One arginine on this target's helical face lies against a helix, a loop and a further helix of the starting binder, meeting both acidic and oily side chains. The target is a Pentapetalae protein annotated as "Pentacotripeptide-repeat region of PRORP domain-containing protein", and its partner is a 90-residue minibinder. All structures here were computed, so every effect on binding is a prediction rather than a measurement.

Target sequence: MLHSYRLCDSSPCVFDSVFKTFAHMKKFRDATDTFCRMKDYGFFPTIESCNAYMSSLLDLHRMNITLAFYREMRRHTILPNVYTLNMVMRAYSKLGKLEKALETFREMESMGFRPNTASYNTLIAGHCSKGLLSFAIKLKNSMERSGVQQDVVTSNMLIHGVCKEGKLHEANRVFIEMKAANVTPNIEGKTKNTAYLVKELDKHNLVPNASTFSALFVDFDGAVQVLKEMFERSMAPNSSTLSEIYNGLCQCVKIQEANILCSEMEARDLMPASFGKSKARDLIFKS

Starting binder: MTEELLERLDKAAERYEALKDDDDKTTFINSQYLRIDAYIDLMESDDDDSSSDDFKAFKKMSDEDKDAFIDELLDELEELLDKQEKKDKQ

Co-folded model of the target and the binder:
């Protein structure tokens, strides 16, 4: 009795404060009881309290119940905010209802809200998990055009998705864009990103051919790191591909990197027959 | 058992979301599946400082009586959904 709240002696704002407090304290059952009592008296909680309660439902993995609660909010003319709509999008995305998630995203824009990084990441994650990689990449491009800052979560989801789909060209593009966005600017971060890319390629048995390698390694500083990791994992490209990479390095005056590649090729008996010992030696030692 | 009860409840919430009419019975169904979810969550909880006398009484039940109580609530919820779905079809 004393631990139950009574509506007959309390204002609607007192009940809302109690409801919100229970939701924030993760006292889900007491929040639910308070909500049901508020409805019995003809009151509905504020947007802040609704959001706290919805967050609790998502923490319990109650996706359909979250969506059903959102329907009640709208029936009572409670206008959602960006946080509300991101939670609704997350529920739809987890259920695989991606068209509904996109409709919610468009609703956010039509209400004058600006989607944030969480909004885009929710959609990208849902599309990647459903194997809809081209749509996920389009969402990332829309994120960039809208000036919404991507983060390492964005890049890792896309790298995983493109590697799972065997699209090496797109994997390299995501990696380069991650570097350009300066998500991992130091040498340690650059090494971690290279290792992550090679690990995903290896996990899906992806070994680039010559044209794919050229597309992947637009940034020759990064190419040496990727090649070293690939050699350590026994993922060596064929000799034709290695010859093309070596010539590209030489044409770009990347002699130190070309020498490293040549040394790795020699140690692994991967030297192309077209090189000849004299020509290969001249290129290496004239550096 | 808890996984089976949650599956039934999740299905009921999905059926509720698909309803076309927004009347007082639709709002009551909303409250009912929320109450049922709270009882199922209470079955999994070790802590029990709930202020509700109903939750305290439930917690004291045997595991078999808890399951039967939840089954009864789910049966009632599903019957309400059946009625409302017939109303939507006219």
């Amino acid at each position: 009795m004393l631990h139950s709240y009574r509506l007959c002696d309390s204002s609607p704002c007192v009940f809302d404060s109690v409801f919100k407090t229970f939701a924030h304290m993760k006292k889900f059952r007491d929040a639910t009881d308070t909500f049901c009592r508020m409805k019995d008296y003809g009151f509905f909680p504020t947007i802040e309290s609704c959001n706290a309660y919805m967050s609790s439902l998502l923490d319990l993995h109650r996706m359909n119940i979250t969506l059903a609660f959102y329907r009640e909010m709208r029936r009572h003319t409670i206008l959602p905010n960006v946080y509300t709509l991101n939670m609704v999008m997350r529920a739809y995305s987890k259920l695989g209802k991606l068209e509904k998630a996109l409709e919610t995203f468009r609703e956010m824009e039509s209400m004058g809200f600006r989607p944030n990084t969480a909004s885009y990441n929710t959609l990208i994650a849902g599309h990647c998990s459903k194997g809809l990689l081209s749509f996920a990449i389009k969402l990332k491009n829309s994120m960039e055009r809208s000036g919404v800052q991507q983060d390492v979560v964005t890049s890792n989801m896309l790298i995983h998705g493109v590697c799972k789909e065997g699209k090496l060209h797109e994997a390299n593009r995501v990696f380069i864009e991650m570097k350009a966005a300066n998500v991992t600017p130091n040498i340690e971060g650059k090494t971690k990103n290279t290792a992550y890319l090679v690990k995903e390629l290896d996990k899906h048995n992806l070994v680039p051919n010559a044209s794919t390698f050229s597309a992947l390694f637009v940034d020759f500083d990064g190419a040496v790191q990727v090649l070293k990791e690939m050699f350590e994992r026994s993922m060596a490209p064929n000799s034709s591909t290695l010859s093309e990479i070596y010539n590209g390095l030489c044409q770009c005056v990347k002699i130190q990197e070309a020498n490293i590649l040549c040394s790795e090729m020699e140690a692994r008996d991967l030297m192309p027959a077209s090189f000849g010992k004299s020509k290969a030696r001249d290129l290496i030692f004239k550096s | 058992m808890t996984e089976e009860l949650l599956e039934r409840l999740d299905k009921a919430a999905e059926r509720y979301e698909a309803l076309k009419d927004d009347d007082d019975k639709t709002t009551f169904i909303n409250s009912q599946y929320l109450r049922i979810d709270a009882y199922i969550d209470l079955m999994e909880s070790d802590d029990d400082d709930s202020s509700s006398d109903d939750f305290k009484a439930f917690k004291k039940m045997s595991d078999e009586d808890k399951d039967a109580f939840i089954d009864e609530l789910l049966d009632e919820l599903e019957e309400l959904l059946d009625k409302q779905e017939k109303k939507d079809k006219q």

## Trial 1: D22G

Binder Asp22, in the loop after the first helix, rested against target Arg75. Changing it to glycine was predicted to be harmless, though no improvement, and the starting design remained the current lead. Gly22 only grazed Arg75, suggesting that the original contact contributed little in this setting.

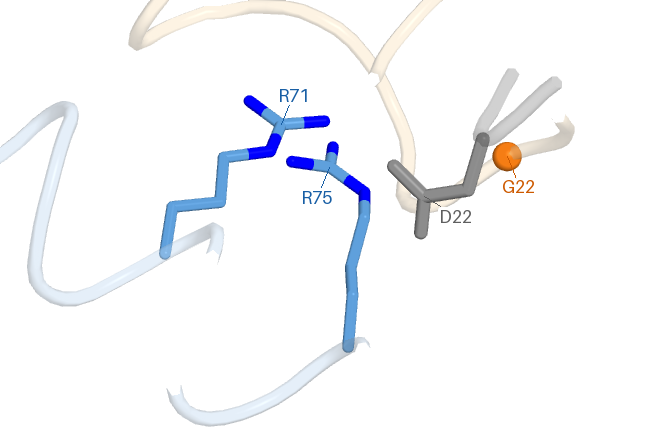
D22G near target Arg71 and Arg75, with the old side chain in gray, the new one in orange and target residues in blue. These views use one predicted model apiece and draw its polar contacts as dashes; the description keeps to bonds found in a majority of the models.

## Trial 2: E17F+N30E

On the binder's first helix, Glu17 touched target Leu67 and hydrogen-bonded to Tyr92 and, through its backbone, Arg71. On the second, Asn30 bonded to target Lys39 and lay against Glu72. The double variant was predicted to bind worse and could not be placed reliably on the target. Glu30 may have been repelled by target Glu72, but neither change was tested alone.

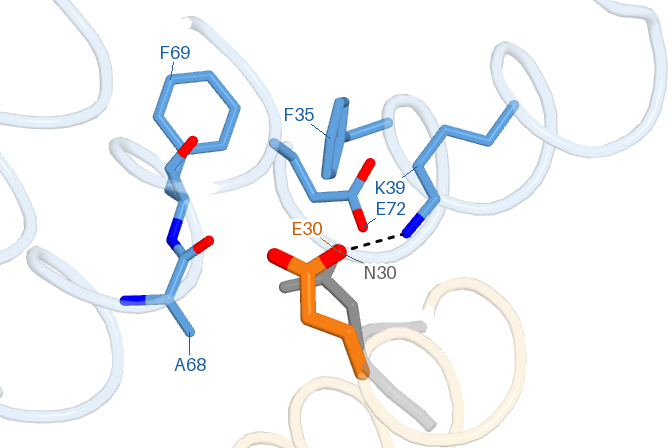
N30E with target Phe35, Lys39, Ala68, Phe69 and Glu72.

## Trial 3: D53S

Asp53, on the binder's third helix, had no lasting contact with the target. Serine here was expected to enhance affinity greatly, and this variant became the current lead.

Ser53 made no stable contact either. Elsewhere, binder Asp24 gained a salt bridge to target Arg75, while binder Asn30 and Ser31 gained hydrogen bonds to the target's Ala68 backbone and Lys39, respectively. Some first-helix contacts disappeared. Removing a charge from this aspartate-rich stretch may have eased repulsion within the binder, though no direct contact explains the gain.

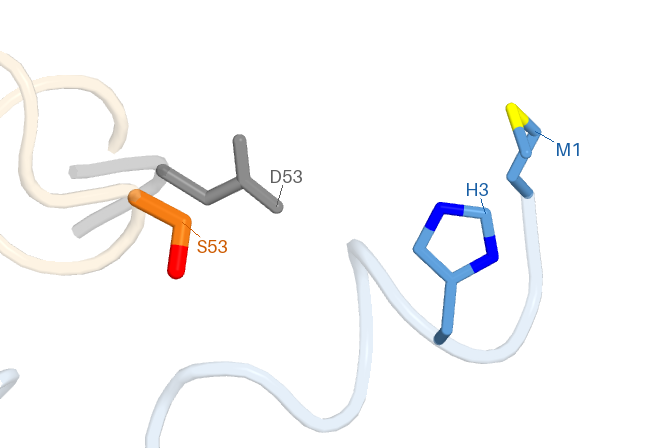
D53S with target Met1 and His3.

## Trial 4: S31Y

Ser31, on the binder's second helix, sat against target Cys36 and hydrogen-bonded to Lys39. Tyrosine in its place was predicted to be very harmful. No dependable binding arrangement emerged, perhaps because the ring was too large for a spot so close to the target helix.

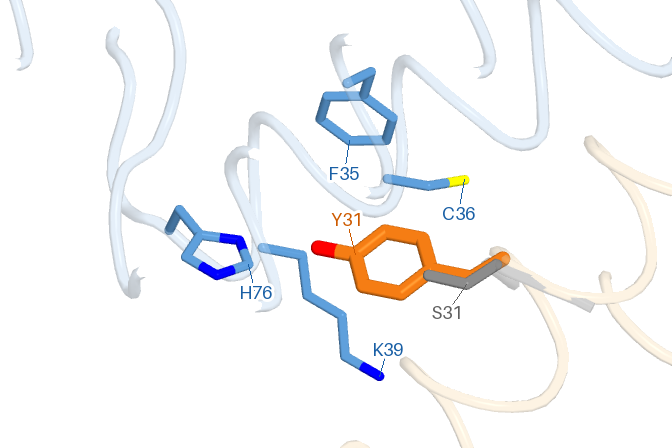
S31Y with target Phe35, Cys36, Lys39 and His76.

## Trial 5: L19F

The binder's loop residue Leu19 hydrogen-bonded to target Arg71 through its backbone. The phenylalanine variant was predicted to bind much more weakly. That bond survived, but binder Asn30 lost its bonds to target Lys39 and Ala68. Leucine's particular shape may help position the neighboring helices.

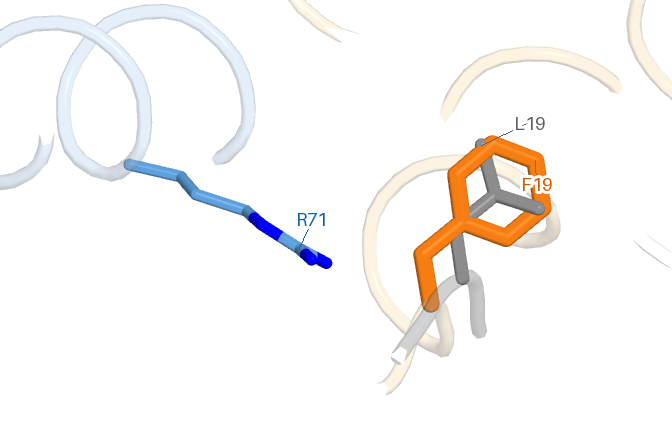
L19F beside target Arg71.

## Trial 6: N30F

In the current lead, binder Asn30 hydrogen-bonded to target Lys39 and the Ala68 backbone, and touched Glu72. Swapping in phenylalanine was expected to hurt badly. The ring nestled among target Phe35, Ala68, Phe69 and Glu72, while binder Thr27 lost contact with Lys39. The added nonpolar contact apparently could not replace the amide's hydrogen bonds.

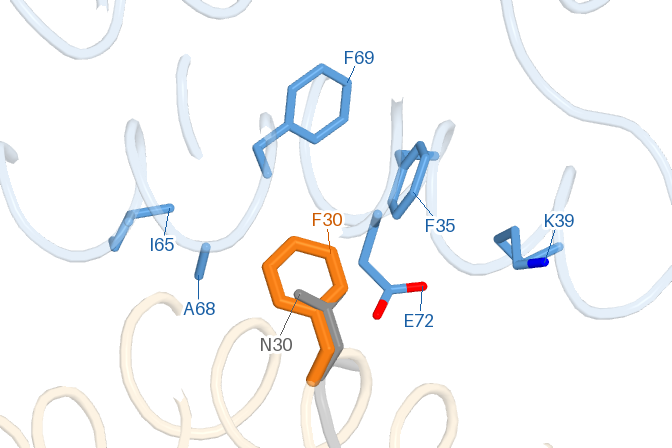
N30F with target Phe35, Lys39, Ile65, Ala68, Phe69 and Glu72.

## Trial 7: D37N

Asp37, on the binder's second helix, formed a salt bridge with target Arg62 and touched Ile65. Its neutral counterpart, asparagine, was expected to reduce affinity sharply. Asn37 still hydrogen-bonded to Arg62 and also reached target Phe28, but distant salt bridges to Arg71 and Arg75 vanished. Since the two side chains are similar in size, the missing charge is the likely cause.

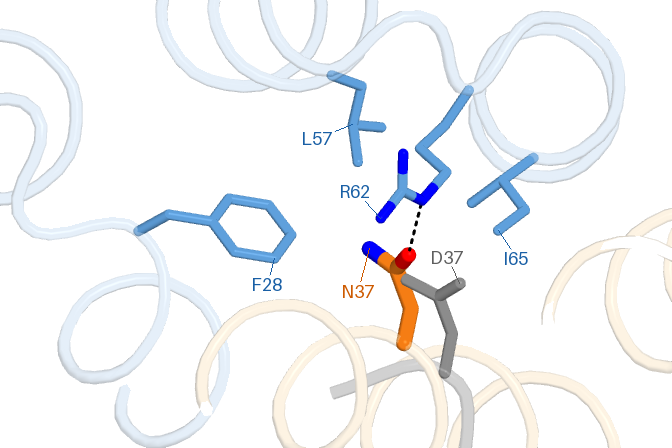
D37N with target Phe28, Leu57, Arg62 and Ile65.

## Trial 8: Y33R

Binder Tyr33, midway along the second helix, lay across target Asn64, Ile65 and Ala68. With arginine there, the design was predicted to bind far worse, and its position on the target was uncertain. A flexible, charged side chain is probably a poor substitute for a ring on this largely nonpolar patch.

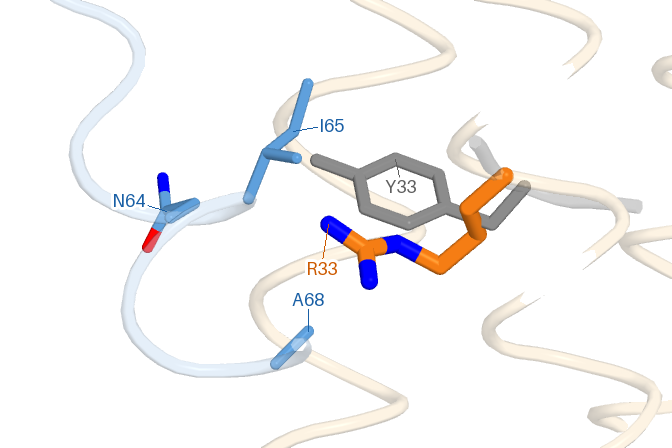
Y33R with target Asn64, Ile65 and Ala68.

## Trial 9: T27S

Early in the binder's second helix, Thr27 hydrogen-bonded to target Glu72 and Arg75, and through its backbone to Lys39. The serine variant was predicted to bind more tightly and became the current lead, keeping D53S.

Ser27 retained the Glu72 and backbone bonds and added a side-chain bond to Lys39, while now simply resting against Arg75. Losing the methyl group may have freed the hydroxyl to settle between the target's lysine and glutamate.

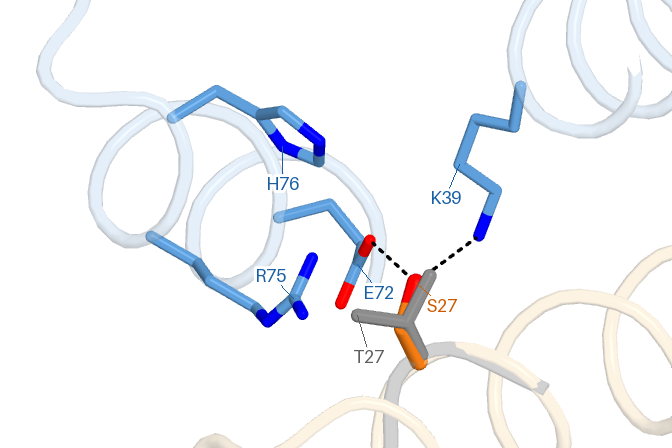
T27S with target Lys39, Glu72, Arg75 and His76.

## Trial 10: Y16F+S53K

Tyr16, on the binder's first helix, touched target Ala68 and Arg71 and made a backbone bond to the latter, while binder Ser53 had no steady partner. Together, these changes were predicted to be strongly harmful. Phe16 preserved the local contacts, but binder Asp49 and Ser51 lost their links to target Lys27 and Asp30. Those losses near position 53 hint at the lysine, although the missing hydroxyl cannot be ruled out.

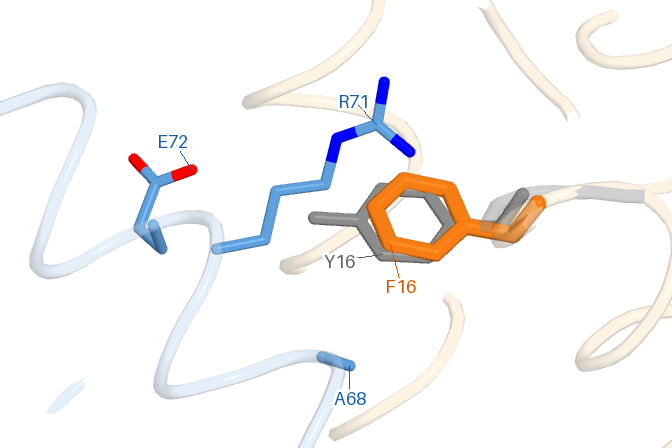
Y16F with target Ala68, Arg71 and Glu72.

## Trial 11: F55Y

Phe55, on the binder's third helix, leaned on target Arg29 and Asp33. Adding a hydroxyl was expected to hurt. Tyr55 kept both contacts and gained a hydrogen bond to the Arg29 backbone, so the contacts do not explain the decline. Stripping water from the hydroxyl may have cost more than the bond returned.

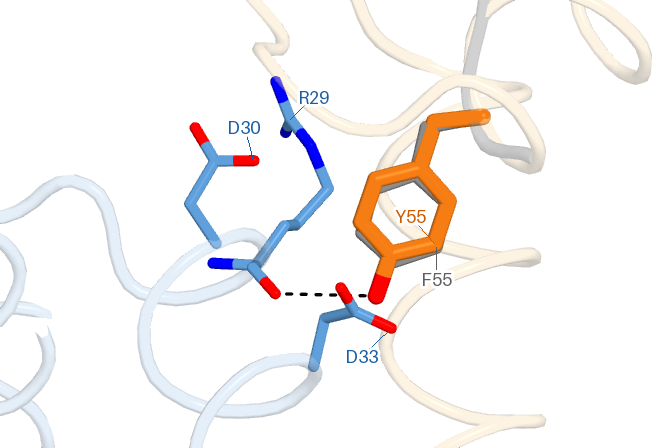
F55Y with target Arg29, Asp30 and Asp33.

## Trial 12: Y33F+L42A

Along the binder's second helix, Tyr33 covered target Ile65 and Ala68, and Leu42 met Arg29. Trimming both was expected to reduce affinity substantially. Phe33 held only Ile65, while Ala42 still touched Arg29. Either smaller side chain could have loosened the fit, and their effects cannot be separated.

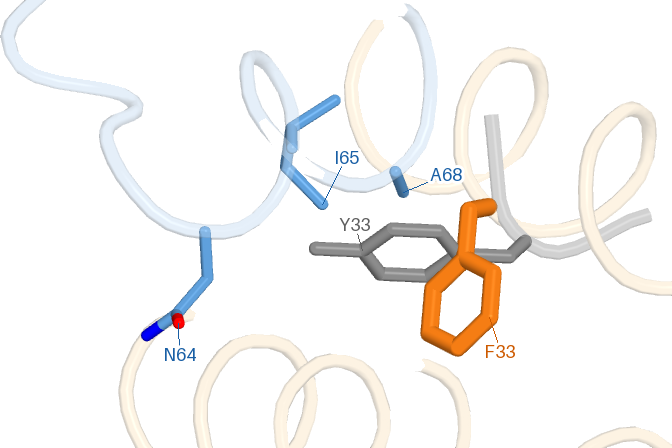
Y33F with target Asn64, Ile65 and Ala68.

## Trial 13: D41E

Binder Asp41, late in the second helix, touched target Phe28 and formed salt bridges with both Arg29 and Arg62. The longer glutamate was predicted to be harmful. Glu41 touched the same residues but kept only the Arg29 bridge, suggesting that aspartate's shorter reach centers the charge between the arginines.

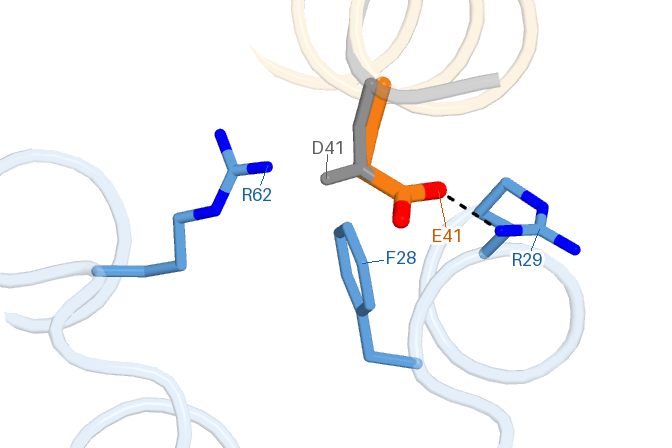
D41E with target Phe28, Arg29 and Arg62.

## Trial 14: Y16L+R35I

Binder Tyr16 rested on target Ala68 and Arg71, while Arg35, on the second helix, touched target Cys36 and paired with Asp40. This variant was predicted to bind much worse. Leu16 scarcely reached Arg71, which also lost its bonds to binder Leu19 and Asp22. Ile35 touched target Asp33 and could offer no salt bridge. Losing the ring, the charge or both may be responsible.

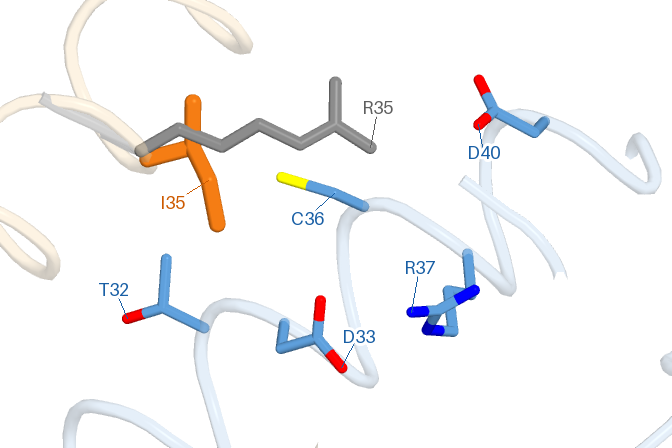
R35I with target Thr32, Asp33, Cys36, Arg37 and Asp40.

## Trial 15: L19Q

Binder Leu19 still met target Arg71 through its backbone alone. Polar glutamine was expected to hurt considerably. The bond again persisted, but binder Leu34 lost contact with target Thr32 and Ile65. Alongside L19F, this suggests an indirect, structural role that depends on leucine's shape as well as its nonpolar character.

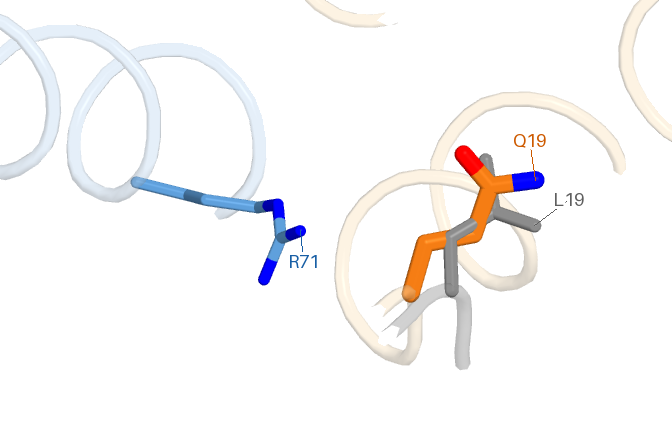
L19Q beside target Arg71.

## Trial 16: E17F+D21V

In the current lead, binder Glu17 formed a salt bridge with target Lys97, and both it and the loop residue Asp21 made backbone bonds to target Arg71. The paired changes were predicted to be helpful and were kept.

Phe17 spread over target Asn64, Leu67 and Ala68, Val21 only brushed Arg71, and binder Asp22 switched its salt bridge from Arg71 to Arg75. Covering nonpolar surface plausibly helped, but neither change can take the credit alone. The result also casts suspicion on N30E in trial 2, although the surrounding sequence differed.

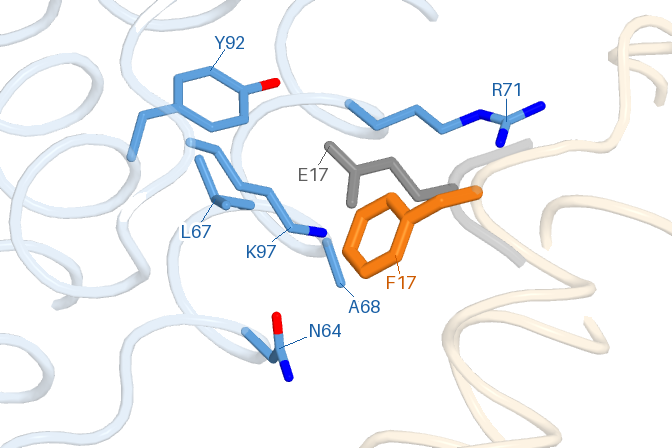
E17F with target Asn64, Leu67, Ala68, Arg71, Tyr92 and Lys97.

## What the target wants

The best variant combined E17F+D21V+T27S+D53S. It was predicted to bind far better than the start, with a confidently modeled interface.

Final binder: MTEELLERLDKAAERYFALKVDDDKTSFINSQYLRIDAYIDLMESDDDDSSSSDFKAFKKMSDEDKDAFIDELLDELEELLDKQEKKDKQ

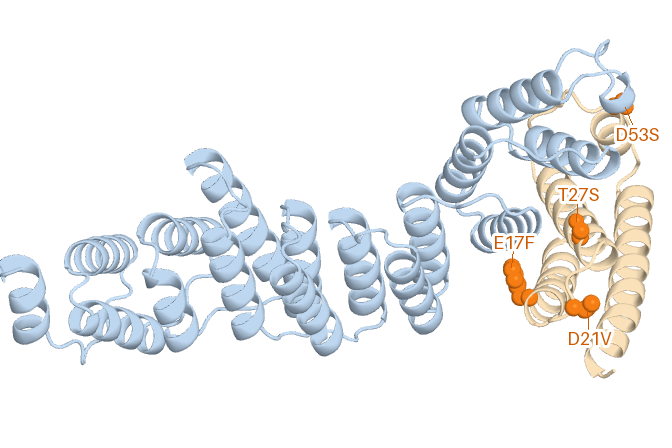
The final complex, with the target in pale blue, the binder in pale orange and side chains that differ from the start as orange spheres.

The predictions favor an interface built around the binder's second helix. It suits aspartates at 37 and 41, facing target Arg62 and Arg29, and small hydrogen-bonding residues (Ser27, Asn30 and Ser31) around target Lys39. Aromatic rings at binder positions 16, 17 and 33 cover the patch around target Ala68, and binder Arg35 pairs with target Asp40, though much of that evidence came from paired changes. The predictions also favor Leu19, Ser53 and Phe55 in the binder.

They argue against bulky rings at 30 or 31, arginine at 33, a neutral amide at 37 and a longer acid at 41. Side chains away from the target deserve care too, since changes at 19 and 53 had large predicted effects on binding.